User: The target is the NIF system FeS cluster assembly NifU N-terminal domain-containing protein.

Target sequence: MSDISKLYSEKVMDHFQHPHNMGKVEDCSGKGRVGNPVCGDLMELQIKVEKSPSADGGKEIITDAKFQTFGCGAAIATSSMLTDLIIGKTIEEAKKVSNQAIIEALGGLPPVKRHCSVLAEEALEKAINDYLEVKKKGRIKI

Starting minibinder: DDTIDRAIDRLMELQDRYYDEFKKFMLYLFHGAGPGSSDEDEEELSTLLRALREMRDIVEEVLEDEDLDEEDREFFRAFKRRIERIIREVERSQ

The two are predicted to dock like this:
Amino acid sequence: MSDISKLYSEKVMDHFQHPHNMGKVEDCSGKGRVGNPVCGDLMELQIKVEKSPSADGGKEIITDAKFQTFGCGAAIATSSMLTDLIIGKTIEEAKKVSNQAIIEALGGLPPVKRHCSVLAEEALEKAINDYLEVKKKGRIKI
Amino acid sequence: DDTIDRAIDRLMELQDRYYDEFKKFMLYLFHGAGPGSSDEDEEELSTLLRALREMRDIVEEVLEDEDLDEEDREFFRAFKRRIERIIREVERSQ
């Protein structure tokens, strides 16, 4: 049986053992739920968005982010790192967080586990789009 | 829709509730060492196994919905296969 600790960086193992921001956001502004039909991994990301009172004409900031996942240790670690990367960011900054950025922040992932960072990127995209669609519905829709 | 959302909420609550047991078992698999045979270790595996079986039951309920679209059905079938694989690993470790 292989020694998995040699396959995962120290950051991956730490985020798996001590995940950051696992849970739900009270009255979230947007959420993204994604599943992978090949592996059955499931992730939900919830974000809270608030306008900054002072900077850049009240840019929208992600003030809280939490996740829930049913997946492998890599899925938990990627989701945990994702929340660290987006809390405190504007929506525009958060849109730039890619699967590759998550992998780099974690110090790498084995090739067979890189789909976990893609799932996290997709959950973020859906959470932001869910927030933006709610805003869009508050305007006139046909 | 509401039914799928409720099922996913139930599944995620189960994982959150039993995360420590799940994490310990996954670390056991990662390092290749078997769980200990103490009474406490055996009780933790039994608890995890019950939670996994409840997750399987929830997924089976969702899959009984004839109106479930095919993409969701494929997801829940894959999810069920994953749960069943983990169940077998836990049973093998007992």

Model: All structures and binding changes here are computed from modelled interfaces rather than measured.

User: In the first trial, is the effect of the binder edit A78Q on affinity positive, negative, or null?

Model: Null, as predicted. With either side chain at this helix 3 position, the binder cannot be placed reliably on the target. The starting sequence remains the working design.

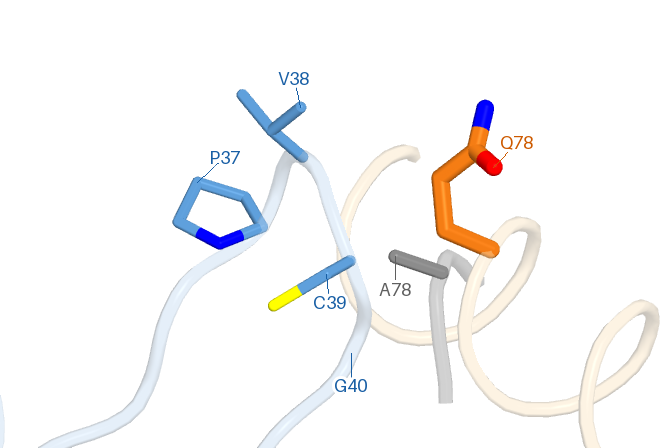
A78Q near target P37, V38, C39 and G40, with the old side chain gray, the new one orange and target residues blue. Only one of the repeated predictions is pictured each time, with dashes for its possible hydrogen bonds; the discussion ignores those that don't recur across predictions.

User: How does I8M look for binding?

Model: Unremarkable, with predicted binding about unchanged. Exchanging one hydrophobic side chain for another in helix 1 leaves the placement uncertain, and I8 stays.

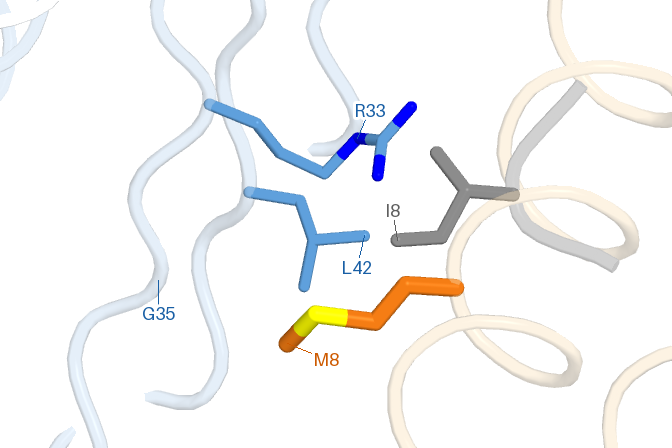
I8M near target R33, G35 and L42.

User: Assume I8D/K23T is introduced. Is binding predicted to drop?

Model: Yes, and the pair is discarded. Both helix 1 edits make the binder more negative, but without a trustworthy pose the contacts cannot explain the loss.

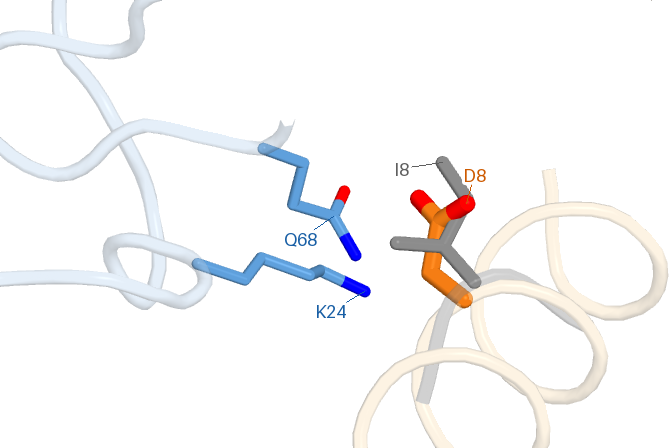
I8D near target K24 and Q68, with the old binder overlaid on the new pose.

User: How does D5Y/A78S change affinity?

Model: It probably lowers it, so neither edit is kept. Helix 1 trades an acid for a ring and helix 3 gains a hydroxyl, but the docking is too uncertain to blame either.

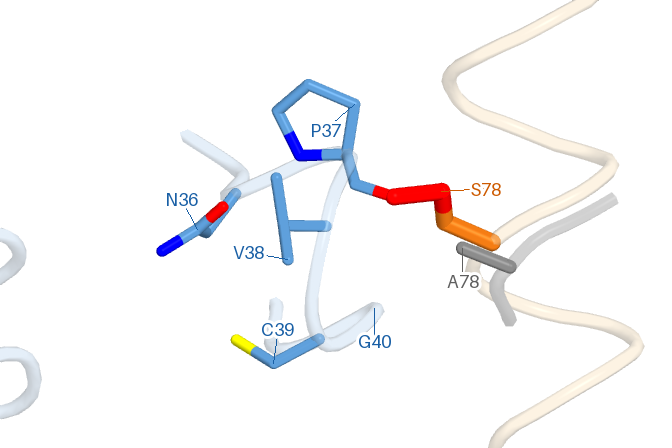
A78S near target N36, P37, V38, C39 and G40.

User: Indicate whether D9N raises, lowers, or preserves binding.

Model: It is predicted to preserve it. Removing this helix 1 charge does not settle the binder into place, and D9 stays.

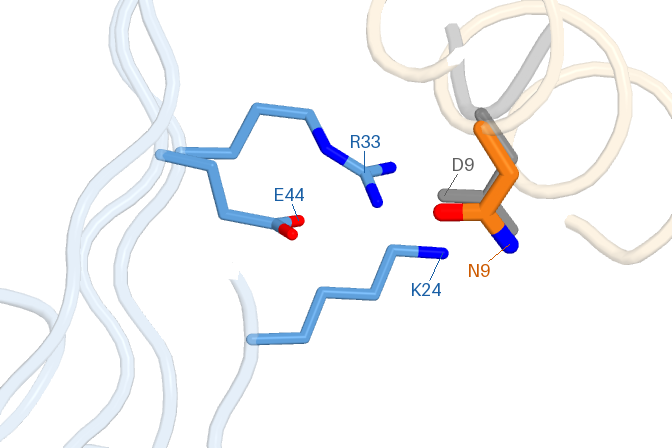
D9N near target K24, R33 and E44.

User: Is the effect of Q15R positive, negative, or null?

Model: The predicted effect is null. A longer, positive side chain in helix 1 still gives no dependable binding mode, so the working design is unchanged.

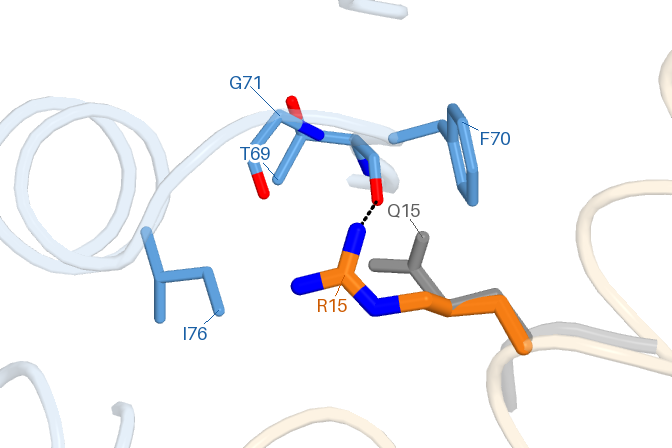
Q15R near target T69, F70, G71 and I76.

User: How does M12L look for binding?

Model: Very promising: predicted binding improves greatly. The binder now takes a defined position, with L12 in helix 1 resting against target L42 and Q68. Leucine is branched and less flexible than methionine, and plausibly fits this strand surface more snugly. M12L enters the working design.

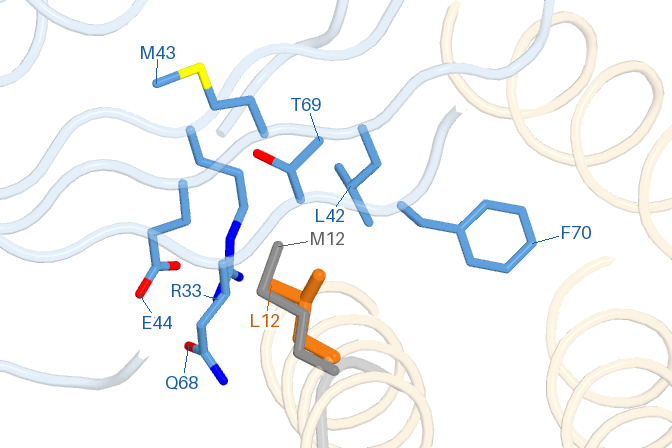
M12L among target R33, L42, E44, Q68 and F70.

User: Suppose L29V/R82I is added. Is binding predicted to drop?

Model: Yes, sharply, and the pose becomes unreliable again. Binder L29 in helix 1 has no consistent contact to lose, whereas R82 in helix 3 forms a salt bridge with target D41 and lies against F70. Isoleucine cannot pair with an acid, making R82I the likelier cause, though L29V could disturb the binder's fold. Both are rejected.

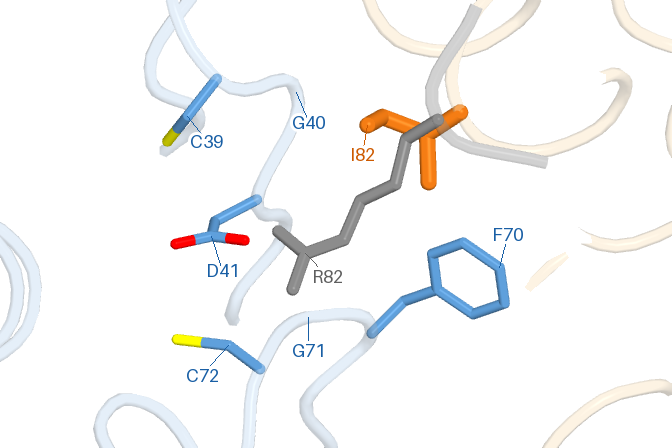
R82I near target C39, G40, D41 and F70.

User: How does F79S/R82I change affinity?

Model: It probably lowers it greatly. In helix 3, F79 covers target L42 and F70, while serine offers only a hydrogen bond to the G40 backbone. I82 gives up the D41 salt bridge and just grazes C39. New contacts from binder Q15, F30 and A78 do not make up the difference, and the pair is dropped. R82I features in both large losses, but is not tested alone.

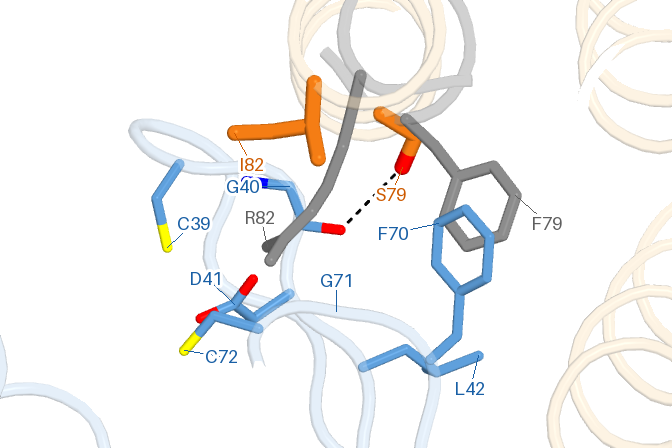
F79S/R82I near target G40, D41, L42 and F70.

User: Does K23M/F79M raise, lower, or preserve binding?

Model: It raises predicted binding, and both edits join the working design. In helix 1, M23 keeps the lysine's contact with target F16 and Q17 but loses its hydrogen bond to the Q17 backbone. M79, like the phenylalanine, sits against target L42 and F70. Uncharged, pliable side chains may suit these largely nonpolar patches, though the contacts show no clear gain and neither edit can be credited separately.

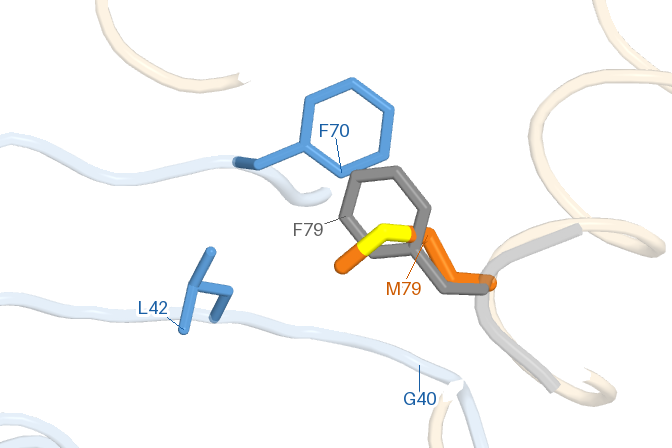
F79M beside target G40, L42 and F70.

User: Is the effect of D9F/M23T positive, negative, or null?

Model: Strongly negative in the prediction, so neither is adopted. Binder D9 forms a salt bridge with target R33, despite lying near the like-charged E44; F9 abandons that bridge and leans on target K24. T23 still reaches target F16 and Q17, and binder H31 gains a hydrogen bond to S5. The lost bridge is a plausible cause, but threonine is also shorter and less favorable in a helix.

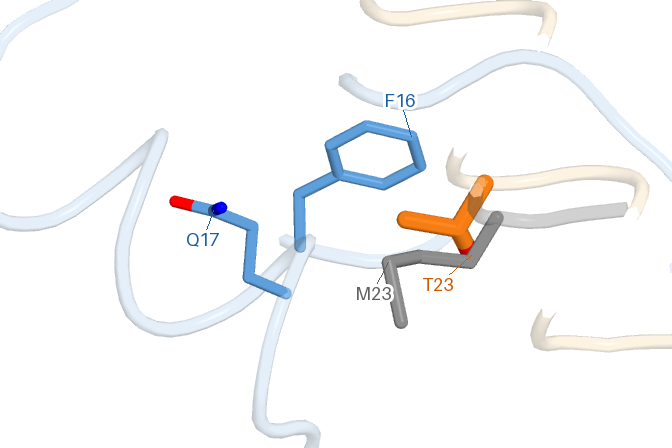
M23T beside target F16 and Q17.

User: How does I8Q look for binding?

Model: Promising: predicted binding improves, and I8Q is carried forward. Glutamine keeps the isoleucine's packing against target R33 and L42 and adds a hydrogen bond to R33. Binder D5 loses its salt bridge to R33, but L11 and L12 now meet target F70, and Q15 bonds to the G71 backbone. A side chain that both packs and hydrogen bonds seems to suit this partly polar spot. The earlier edits here lack a reliable pose, so they make poor comparisons.

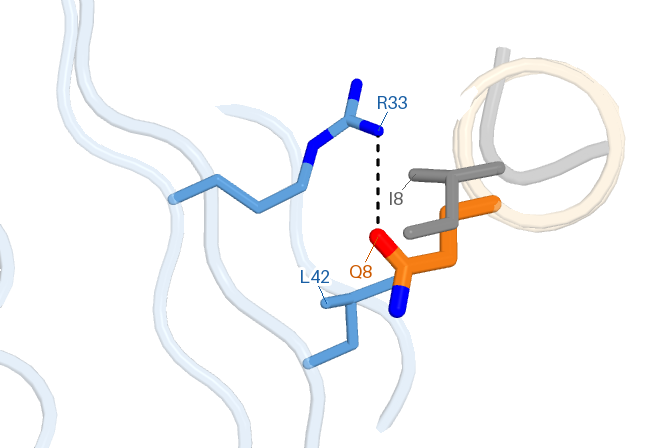
I8Q beside target R33 and L42.

User: Assume M79W is introduced. Is binding predicted to drop?

Model: Yes, so M79 stays. Methionine touches target G40, L42 and F70; tryptophan keeps L42 and F70 but exchanges G40 for Q68, and the binder shifts. Its Q8 stops packing against target R33 and L42 and bonds to E44 and Q68. Binder D9 gains a salt bridge with target K24, while D5 loses its backbone hydrogen bond to R33. The large ring probably crowds the site.

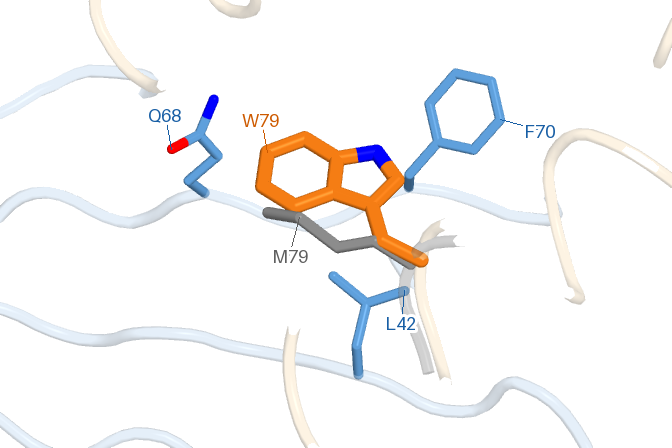
M79W near target L42, Q68 and F70, with the old binder overlaid on the new pose.

User: How does M26E change affinity?

Model: It probably leaves it unchanged. This helix 1 position touches target F16 either way, and glutamate adds a hydrogen bond to the G73 backbone. Meanwhile binder F75 loses contact with target D41, and R82 loses its bond to the G40 backbone. These changes may cancel, and M26 stays.

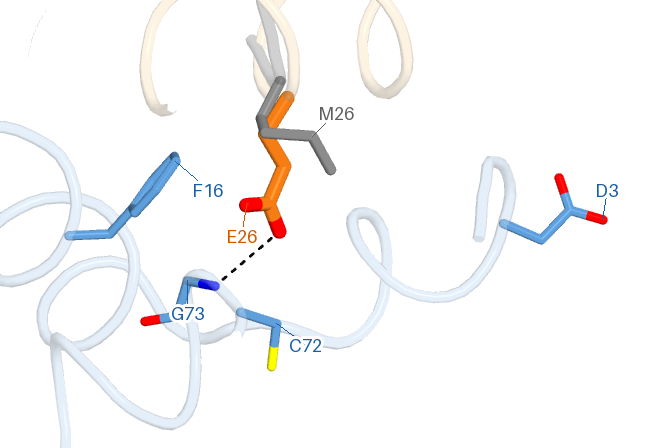
M26E near target D3, F16, C72 and G73.

User: Indicate whether H31Y raises, lowers, or preserves binding.

Model: It preserves it, by the prediction. Neither ring at this helix 1 position makes lasting contact with the target, so the working design keeps H31.

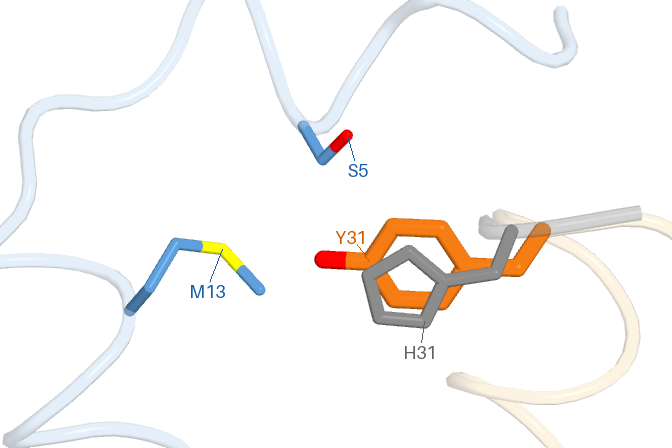
H31Y near target S5 and M13.

User: Is the effect of I83R/R85D positive, negative, or null?

Model: The computed effect is heavily negative, and both helix 3 edits are set aside. R83 still touches target F70, as isoleucine does, and D85 loses only a faint contact with target M1. However, binder L12 and R82 lose their packing with F70, and R82 its bond to the G40 backbone, while Q15 gains contact with target T69. A long, charged residue at 83 may upset the cluster around F70, though the charge reversal at 85 could contribute.

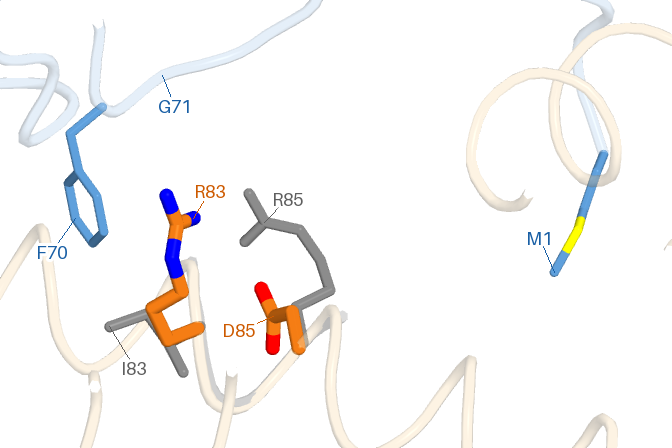
I83R/R85D near target M1, F70 and G71.

User: How does M26E/E74R look for binding?

Model: Unremarkable, with predicted binding about level. E26 again touches target F16 and bonds to the G73 backbone, while binder F30 loses contact with target M13. In helix 3, E74 brushes target P37 and R74 brushes P37 and V38, which offer no charged partner. Neither edit is retained.

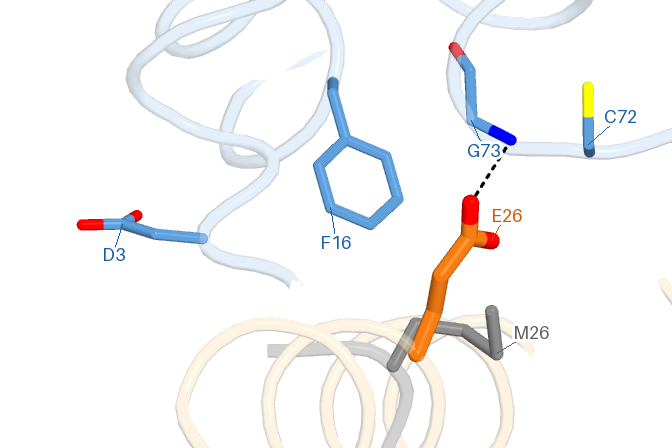
M26E near target D3, F16, C72 and G73.

User: With L27A/F75G, is binding predicted to drop?

Model: Yes, steeply, so both are rejected. In helix 1, L27 lies against target F16 and Q17, which alanine no longer reaches, and binder Y19 also loses its packing with F16. In helix 3, F75 spreads across target G35, N36, P37, G40, D41 and L42; glycine only skims N36, P37 and G40, and tends to weaken helices. Binder E71 gains contact with P37, but two patches lose hydrophobic cover, and their shares of the loss cannot be separated.

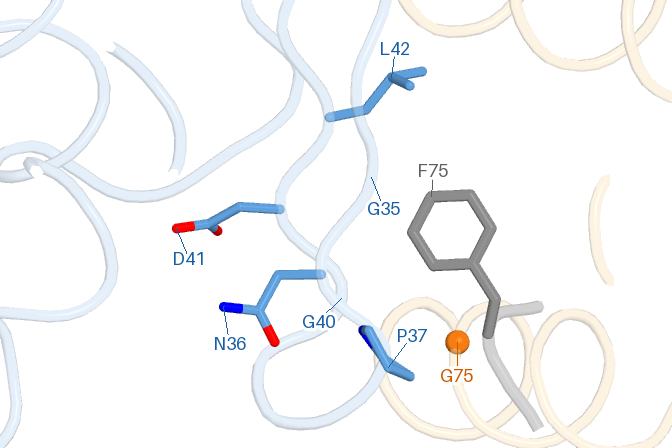
F75G near target G35, N36, P37, G40, D41 and L42.

User: How does E61D change affinity?

Model: It probably leaves it unchanged. Both acids at this helix 2 position stay clear of the target, and E61 remains.

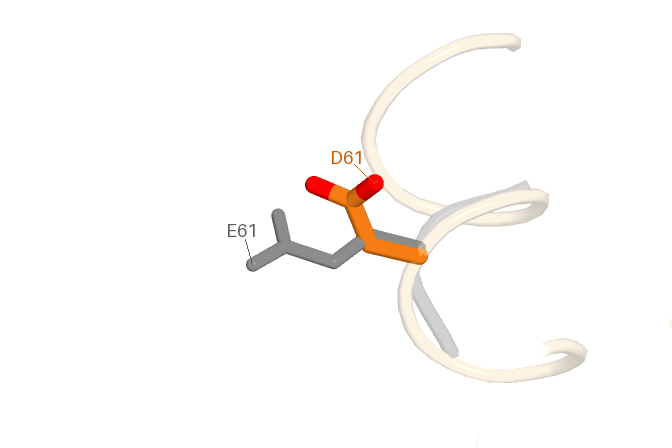
E61D, with no target residue close enough to draw.

User: Which design is best overall?

Model: The working design carrying I8Q/M12L/K23M/F79M. Its predicted binding is far better than the starting design's, and its interface is modelled with confidence.

Final sequence: DDTIDRAQDRLLELQDRYYDEFMKFMLYLFHGAGPGSSDEDEEELSTLLRALREMRDIVEEVLEDEDLDEEDREFFRAMKRRIERIIREVERSQ

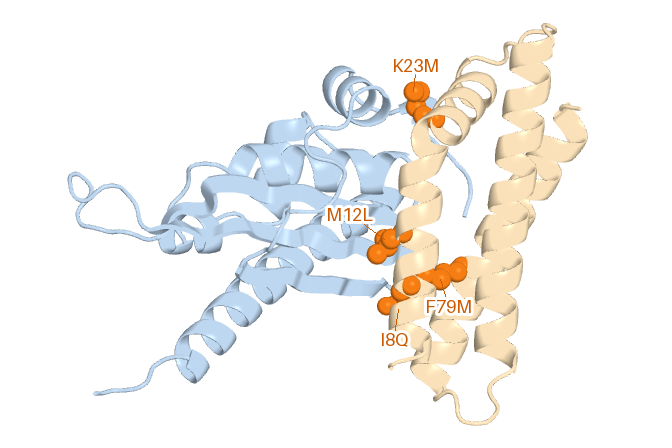
The final complex, with the target pale blue, the binder pale orange and side chains that differ from the start as orange spheres.

User: What does this target want from a binder?

Model: The predictions favor hydrophobic cover over target L42 and F70, supplied by binder L11, L12, M55, M79 and I83, with aromatic F75 spanning the neighboring loop. Leucine at 12 has the strongest single-edit support. Position 79 appears to want a nonpolar side chain smaller than tryptophan. A second patch, around target F16 and Q17, takes binder Y19, M23, M26 and L27, although 26 tolerates glutamate.

Around these patches, the predictions favor matched polar partners: binder Q8 and D9 for target R33, D16 for Q68, Q15 for the G71 backbone, and R82 for D41 and the nearby backbone.

They disfavor extra bulk at 79. From paired edits, and so less certainly, they also disfavor removing the salt bridges at 9 and 82, putting a charge at 83, and shrinking 23, 27, 75 or 79 to small side chains. The edits at 31, 61 and 74, which make little or no contact, bring no predicted gain.